# Designing a nanobody against a Lar family restriction alleviation protein

The site on this target poses a mixed chemical problem. Its strands carry aromatic and aliphatic side chains among histidines and an arginine, and a nearby loop is rich in arginine. A binder must cover the greasy parts without leaving polar groups buried and unpaired.

The target is a Lar family restriction alleviation protein from Maricaulaceae, possibly a single domain of it: MTIEEFKYMLPCPICGGQFQCGPHRYEGHTLDVYRVHVCGGCELGNHDGWGREHEAKLIALCERNGESIPERLPNGLLPFNPPRRRG

The starting nanobody is: DVQLVESGGGLVQPGGSLRLSCAASGDVLRILFTGWYRQAPGKQRELVATIDSDGGTEYADSVKGRFTISRDNAKNTVYLQMNSLRPEDTAVYYCNADKLLLTGLLEEYWGQGTLVTVSS

The predicted pose of the binder on its target:
């Protein structure tokens, strides 16, 4: 007899991909300065910097949050999960 | 609404150990603990340890090998085991968590802090 795992599934706010958010496993990553939770696929595809197609969303999130736009990586892309300034 | 409550702080000798706990209560569905921070008098709050949603951990260089973060999702609790404590670890320790909203946005919560004093 097998007990089915109960899963809370949500769409990723950046790419729309589904990820599990509880009750026993939380997939994806919380992003500090951007203040959203993104799926594992977003990490895999963007860990060295956010692809340019996502840049407008990320800048809008910084603005909504009252945060400065993070310093770009040497490759010119916004960093995946930069820390917020503590003040 | 959610409340985070730290406990386990206190006065301890150098070389000693403490275990901090942070329990979430209230509407705890989709609470994602992010980690532990600390603030010494007159200094900025600094990161101590993080835990991500899949259990990956990172530590400040100053605490690596001495501190261990862990999480018990069933109890809505995150822990910080602190070993080999030093006077420079003296600070108020705060836990941090986010509630994941259905929109994908995060609602941030901080505990009230628990004081750790490491002194002879």
């Amino acid at each position: 007899m097998t007990i089915e795992e109960f899963k809370y599934m949500l769409p990723c706010p950046i790419c729309g991909g589904q990820f599990q958010c509880g009750p026993h496993r939380y997939e994806g990553h919380t992003l500090d300065v951007y203040r959203v939770h993104v799926c594992g696929g977003c990490e895999l595809g963007n860990h060295d910097g956010w692809g340019r197609e996502h840049e407008a969303k990320l800048i809008a999130l910084c603005e909504r949050n009252g945060e400065s736009i993070p310093e770009r990586l040497p490759n010119g892309l916004l960093p995946f999960n930069p820390p917020r300034r503590r003040g | 609404d959610v409340q985070l409550v730290e406990s386990g702080g206190g006065l301890v000798q150098p070389g000693g150990s403490l275990r901090l706990s942070c329990a979430a209560s209230g509407d705890v569905l989709r609470i994602l603990f992010t980690g532990w921070y600390r603030q010494a008098p007159g200094k900025q709050r600094e990161l101590v340890a993080t835990i991500d949603s899949d259990g990956g951990t990172e530590y400040a260089d100053s605490v690596k090998g001495r501190f261990t973060i862990s999480r018990d999702n069933a109890k809505n609790t995150v822990y910080l085991q602190m070993n080999s404590l030093r006077p420079e670890d003296t600070a108020v320790y705060y836990c941090n968590a986010d509630k994941l909203l259905l929109t994908g946005l995060l609602e941030e919560y901080w505990g009230q802090g628990t004081l750790v004093t490491v002194s002879s």

All structures and binding effects here are computed, and however plausible, none has been measured. Numbering is sequential along each chain and follows no antibody scheme. Target residues are marked as such; all others belong to the binder.

At the start, CDR3 lies along the target strand bearing Arg35 and His37, CDR1 and CDR2 meet target Tyr26, and framework Tyr37 reaches target Arg86. Each design is compared with the reference, the best so far, initially this starting nanobody.

## 1. R30G, I31G and S53T

Arg30 and Ile31 in CDR1 only graze target Tyr26. Ser53 in CDR2 rests on that ring and hydrogen-bonds to the backbone of target Tyr26 and Gly28. Together, the changes push predicted binding downward.

The variant cannot be placed reliably. Adjacent glycines may loosen CDR1, or threonine may crowd the target backbone.

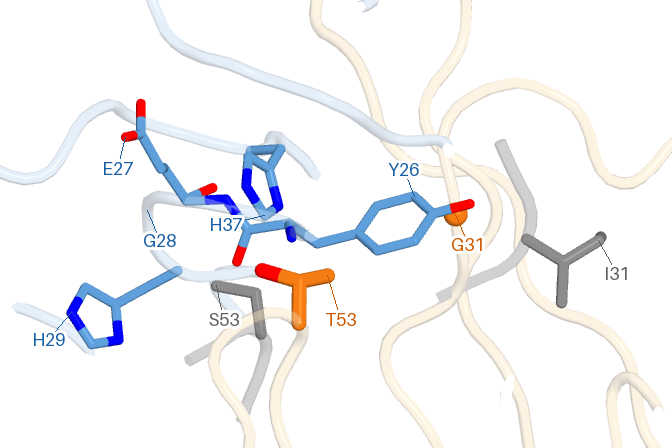
S53T and I31G, laid onto the earlier pose near target Tyr26 and Gly28, with old side chains gray, new ones orange and target residues blue. The close-ups each come from a single predicted structure, whose polar contacts are dashed; the text goes by what most predictions agree on, which may be fewer bonds.

## 2. R30Y, L32M and S53E

Alongside Arg30 and Ser53, this design changes CDR1's Leu32, which lies against target Tyr26 and His37. The computed verdict is a badly impaired binder.

No dependable pose emerges. Glutamate may be too long for serine's backbone bonds, but its effect cannot be separated from the others.

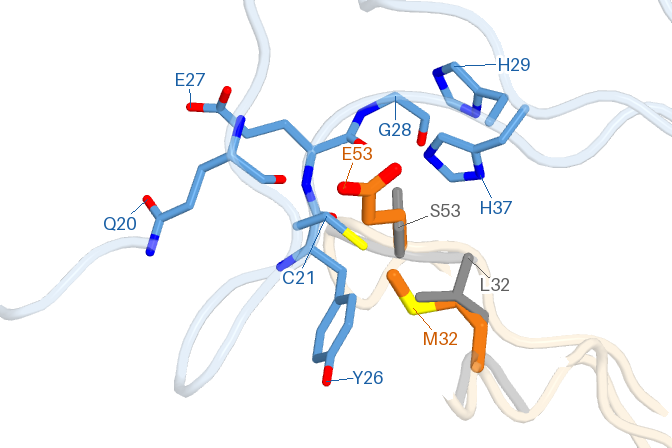
S53E and L32M, laid onto the earlier pose near target Tyr26, Gly28 and His37.

## 3. D52S and S53A

In CDR2, Asp52 brushes target His29, next to the hydrogen-bonding Ser53. The pair of changes lowers predicted affinity.

The pose is again uncertain. Alanine lacks a hydroxyl, which is a plausible cost, though losing the aspartate may also matter.

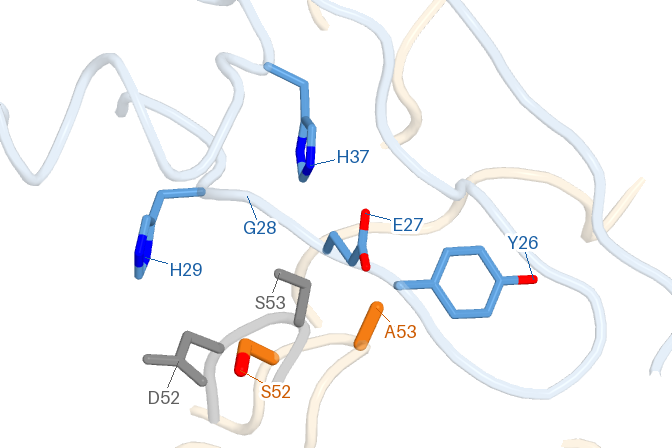
S53A and D52S, laid onto the earlier pose near target Tyr26, Gly28 and His29.

## 4. G104Q

Gly104 in CDR3 makes a backbone-to-backbone hydrogen bond with target His37. The variant's modelled grip is tighter than before, and it becomes the reference.

Gln104 hydrogen-bonds to the backbone of target Pro11, probably helping by reaching a partner that glycine cannot. Asp52 gains a bond to target His29 and Asn73 one to the backbone of target His24, while Ser53 and Leu106 lose backbone bonds to target Gly28 and Arg35, respectively.

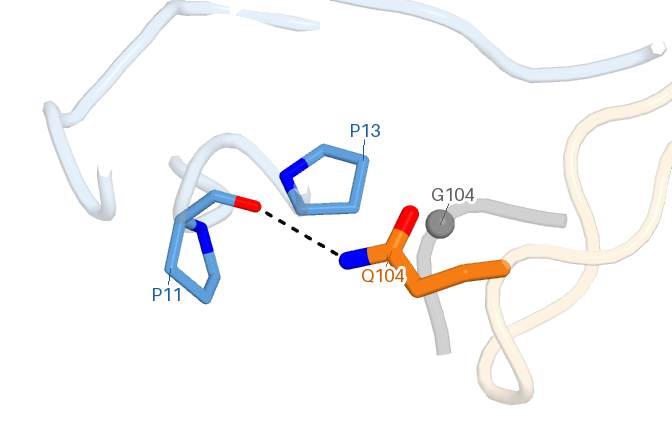
G104Q beside target Pro11 and Pro13.

## 5. L32I, D52E and D98G

Leu32 now touches target Cys21, Tyr26 and His37, Asp52 bonds to target His29, and Asp98 in CDR3 forms a salt bridge with target Arg35. These changes push predicted binding sharply downward.

The complex is too uncertain to read. Glycine cannot keep the salt bridge, a likely penalty, but the other two changes also disturb contacting residues.

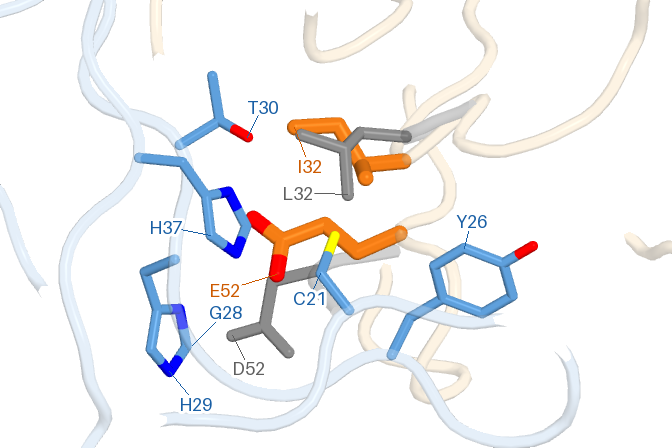
L32I and D52E near target Tyr26, His29 and His37.

## 6. D54Y, L100T and L106F

Asp54 in CDR2 skims target Tyr26, Gly28 and His29. In CDR3, Leu100 sits against target Leu10, Phe19 and His37, and Leu106 against target Arg35 and Val36. The prediction is a severely impaired binder.

No trustworthy pose results. Threonine offers the hydrophobic patch less to hold, and either new ring might be too bulky.

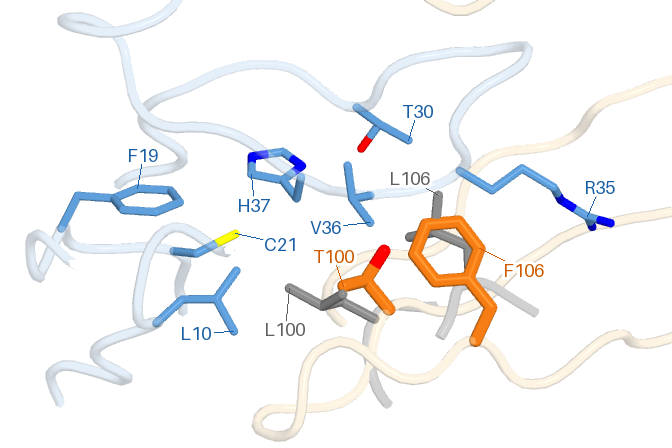
L100T and L106F near target Leu10, Phe19, Arg35, Val36 and His37.

## 7. L29N and D54G

Leu29 in CDR1 leans on target Tyr8, while Asp54 lies at the fringe of the interface. The changes raise predicted affinity, and both pass into the new reference.

Neither new residue holds a steady contact. Instead, Arg30 gains a hydrogen bond to the backbone of target Cys21, Leu100 meets target Tyr26 and Gln104 meets target Leu10, although Asp52 loses its bond to target His29. The benefit seems indirect, perhaps a resettling of the loops, and cannot be assigned to either change.

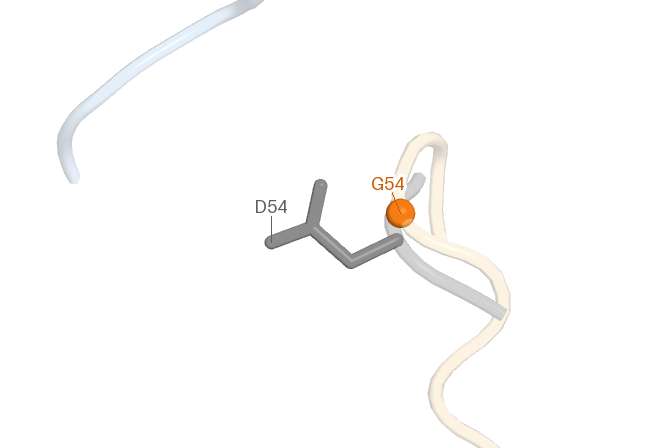
D54G, with the old binder laid onto the new pose and no target residue close enough to draw.

## 8. L32V

In this reference, Leu32 rests on target Tyr26. With valine, the modelled grip is far looser than before.

The binder shifts and Val32 touches target His37 instead. The hydrogen bonds from Arg30 to target Cys21 and from Tyr37 to target Arg86 disappear. Valine is shorter and branches next to the backbone, so it probably cannot fill this space without disturbing the fit elsewhere.

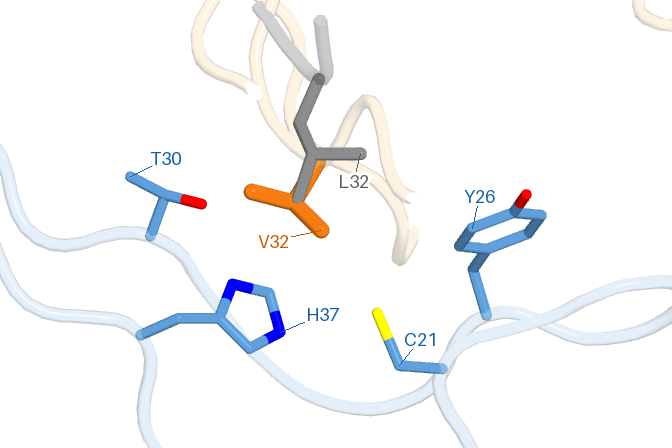
L32V among target Cys21, Tyr26, Thr30 and His37.

## 9. Q104T

Gln104 now lies against target Leu10 and Pro13, its backbone bonded to target His37. Threonine pushes predicted binding downward.

Thr104 keeps all these contacts, so they do not explain the drop. Arg30 loses its bond to target Cys21, which may contribute, as may threonine's shorter reach.

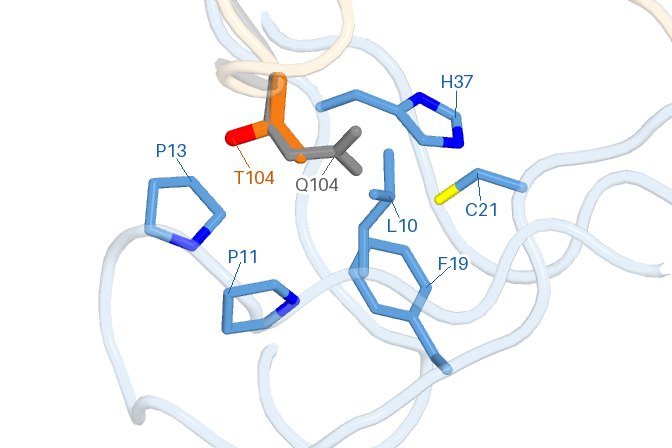
Q104T near target Leu10, Pro13 and His37.

## 10. R30I, Q104Y and L105W

Arg30 bonds to the backbone of target Cys21 and touches target Tyr26. Gln104 covers target Leu10 and Pro13, and its neighbor Leu105 makes only glancing contacts, including target Arg64. The computed verdict is a much weaker binder.

Ile30 meets target Tyr8 and Tyr26, Tyr104 keeps only target Pro13, and Trp105 settles on target Arg64. The hydrogen bonds at 30 and 104 are gone, and the new hydrophobic contacts apparently do not compensate.

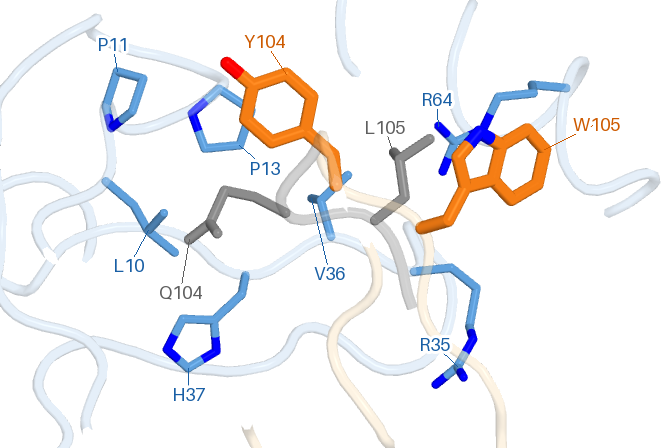
Q104Y and L105W near target Pro13, His37 and Arg64.

## 11. L106Q

Leu106 nestles against target Thr30, Arg35 and Val36, with a backbone hydrogen bond to that arginine. This single change greatly lowers predicted affinity.

The model no longer settles on a pose. Glutamine is close to leucine in size but polar, which suggests that this strand needs a nonpolar partner.

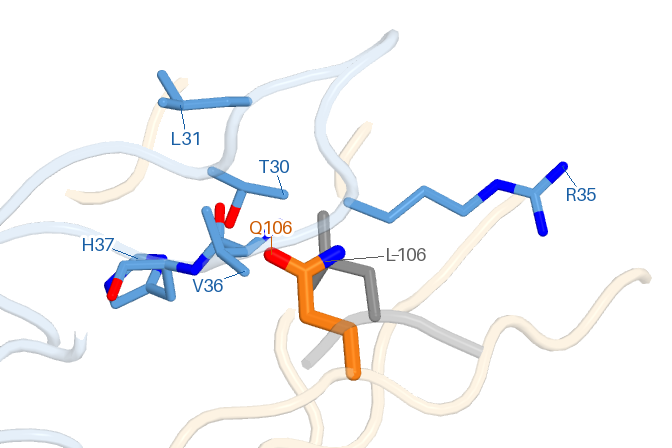
L106Q near target Thr30, Arg35 and Val36.

## 12. Q104F

Phenylalanine replaces the glutamine that lies over target Leu10 and Pro13. The variant's expected grip is looser than before.

Phe104 keeps the backbone bond to target His37 and spreads further, onto target Pro11, Phe19, Cys21 and His37. Broader contact evidently does not suffice. As with threonine, Arg30 loses its bond to target Cys21, and the side chain lacks glutamine's long polar reach; either could matter.

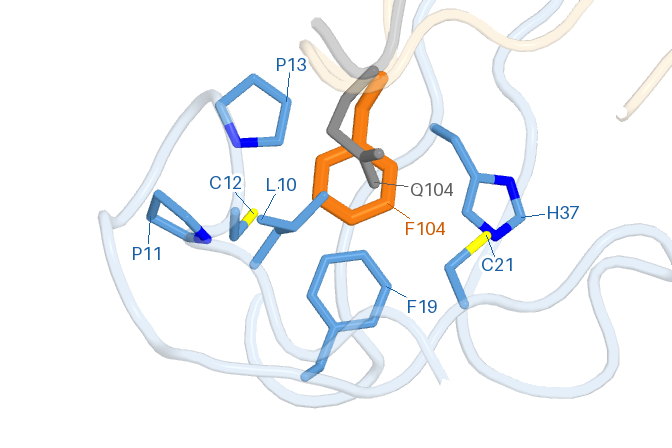
Q104F among target Leu10, Pro11, Pro13, Phe19, Cys21 and His37.

## 13. L32V and Q104M

This design changes Leu32, on target Tyr26, together with Gln104, on target Leu10 and Pro13. Predicted binding falls steeply.

Val32 stays on target Tyr26, and Met104 extends to target Phe19, Cys21 and His37. Tyr37 again loses its bond to target Arg86. L32V alone is very costly, so it could account for the result, leaving methionine's own effect unknown.

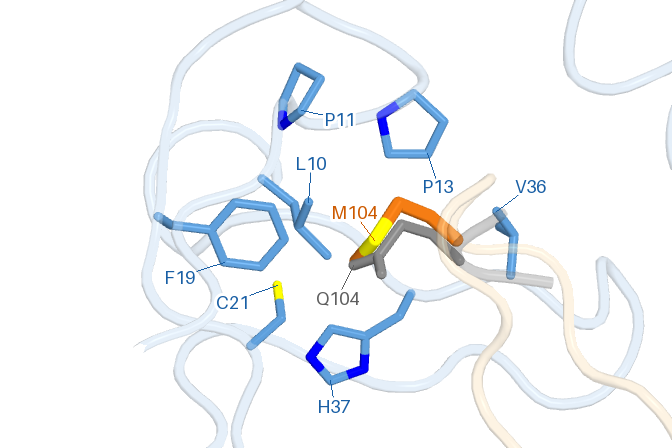
Q104M near target Leu10, Pro13, Phe19, Cys21 and His37.

## 14. S53D and D98E

Ser53 by now only brushes target Tyr26, while Asp98 holds its salt bridge with target Arg35. The predicted result is an impaired binder.

Asp53 remains marginal and Glu98 keeps the bridge, while Leu106 slips off target Val36. The cause is unclear: the longer acid may displace CDR3, or the added charge at 53 may be unwelcome.

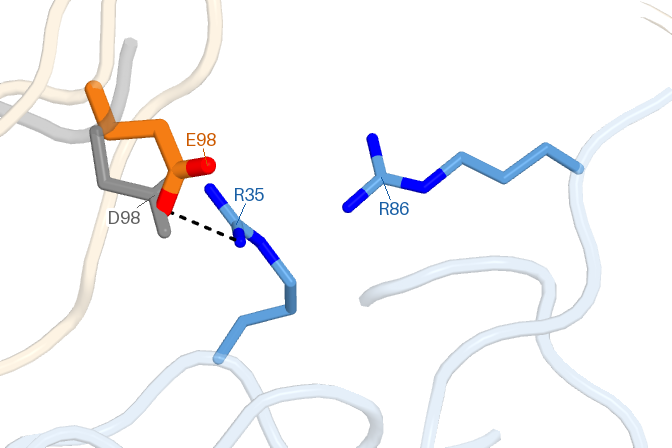
D98E near target Arg35 and Arg86.

## 15. L32F, L102I and L105E

Leu32 rests on target Tyr26. In CDR3, Leu102 hardly reaches target Leu10, and Leu105 skims target Arg35, Val36, Leu61 and Arg64. The changes raise predicted affinity, and this design becomes the reference.

The binder repositions, with Phe32 against target His37, Ile102 against target Tyr8 and Glu105 without a lasting partner. Framework Leu47 gains target Pro83, and Arg30 trades its bond to target Cys21 for packing, so that bond is not essential. Ring-against-ring contact may help, but this comparison cannot apportion the gain.

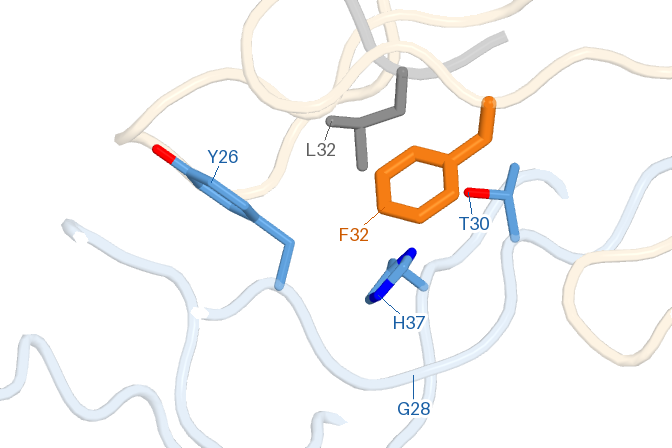
L32F near target Tyr26, Gly28, Thr30 and His37.

## 16. F32L

Phe32, which sits against target His37, returns to leucine while Ile102 and Glu105 remain. The modelled grip is looser than before.

Leu32 touches both target Tyr26 and His37, but Arg30 leaves target Tyr26, Leu47 leaves target Pro83, and Ser53 loses a bond to the backbone of target Gly28. This reversal isolates a benefit of phenylalanine, whose larger, flat side chain probably supports a better overall seating.

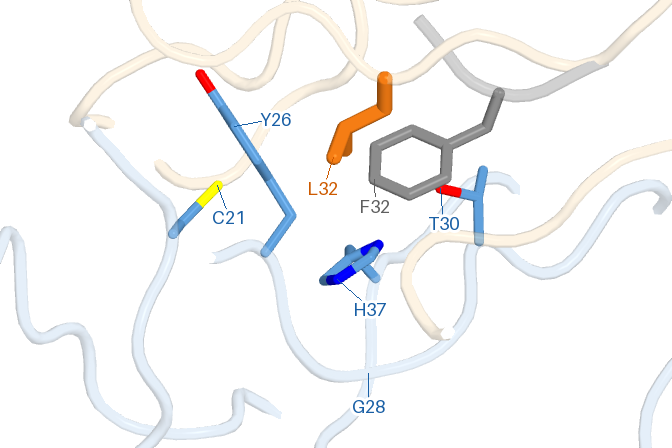
F32L near target Tyr26, Gly28 and His37.

## 17. F32V and L100F

Phe32 and Leu100 both press on target His37. Shrinking one and enlarging the other pushes predicted binding far downward.

The variant has no reliable placement. Valine at 32 is already costly in design 8, and a ring at 100 does not rescue it here.

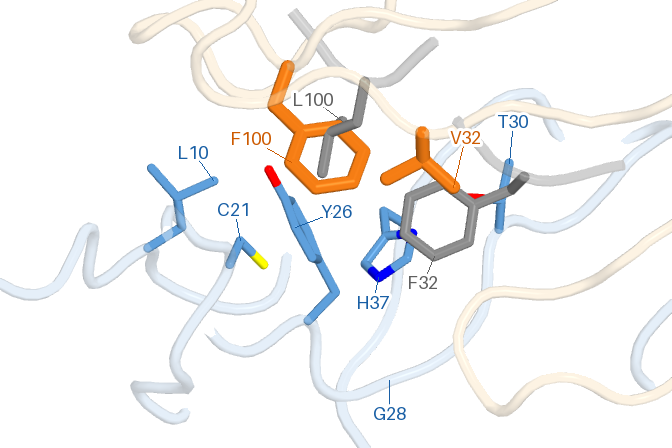
L100F and F32V near target Leu10, Cys21, Tyr26 and His37.

## 18. R30S and D52L

Arg30 lies along target Cys21 and Tyr26, and Asp52 just reaches target Asn81. The computed verdict is a heavily impaired binder.

The pose is unresolved. Serine lacks arginine's long packing surface, and leucine may suit a polar edge poorly; either could be responsible.

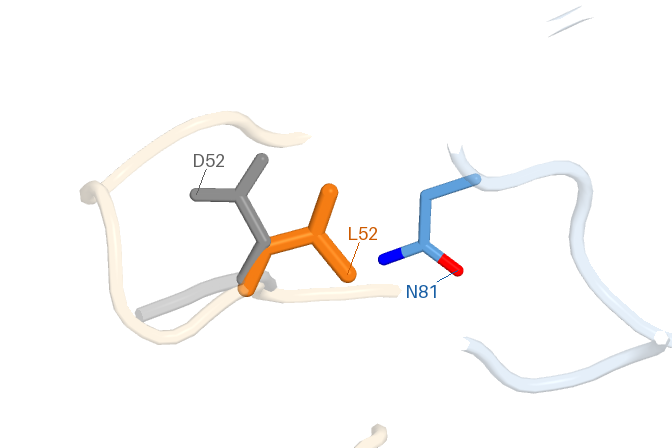
D52L, laid onto the earlier pose beside target Asn81.

## 19. L100S

Leu100 sits against target His37. Serine here lowers predicted affinity drastically.

No credible pose remains. A small polar residue probably leaves a gap over the histidine, consistent with the poor result of the design containing Thr100.

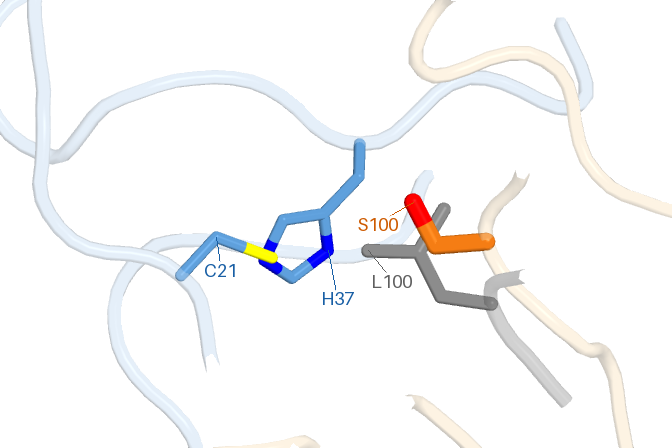
L100S near target Cys21 and His37.

## The final design

The best overall is design 15, which carries L29N, L32F, D54G, L102I, G104Q and L105E. It is predicted to bind far better than the start, with moderate confidence in its interface.

Its sequence is: DVQLVESGGGLVQPGGSLRLSCAASGDVNRIFFTGWYRQAPGKQRELVATIDSGGGTEYADSVKGRFTISRDNAKNTVYLQMNSLRPEDTAVYYCNADKLLITQELEEYWGQGTLVTVSS

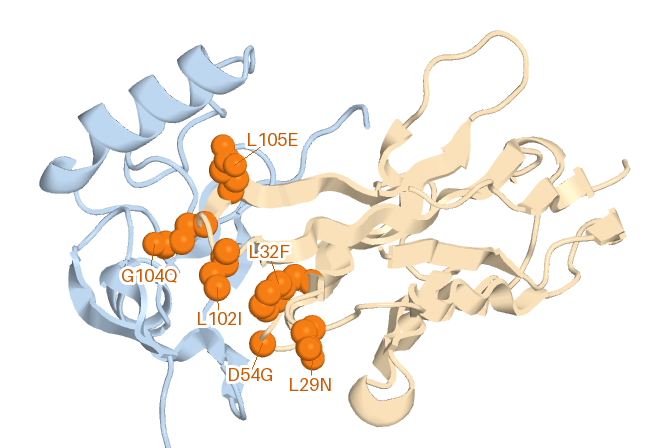
The whole final complex, with the target pale blue, the binder pale orange and side chains that differ from the start as orange spheres.

## What this target wants

The predictions favor a hydrophobic core around target His37 and its strand. Phenylalanine at 32 and leucine at 100 cover the histidine, and leucine at 106 covers target Thr30, Arg35 and Val36. At 104 they favor glutamine, which touches target Leu10 and can bond to the backbone of target Pro11. Single changes support all four choices.

Evidence for the surrounding positions is less direct. The best model keeps the long Arg30 on target Cys21 and Tyr26, the small hydroxyl of Ser53 at target Gly28, and Ile102 on target Tyr8. Acids at 98 and 108 pair with target Arg35 and Arg84, although Asp98 also sits near the like-charged target Asp32. Framework Tyr37, Gln44, Leu47 and Trp110 meet the target's tail from Pro83 to Gly87. Neither these framework residues nor Glu108 is varied here.

The predictions argue against valine at 32, polar replacements at 100 or 106, and threonine or phenylalanine in place of Gln104. Every design that alters Arg30, Asp52, Ser53 or Asp98 also fares worse, though always with other changes present. Added hydrophobic contact is not enough by itself: the favored side chains are those that appear to let the rest of the interface stay well seated.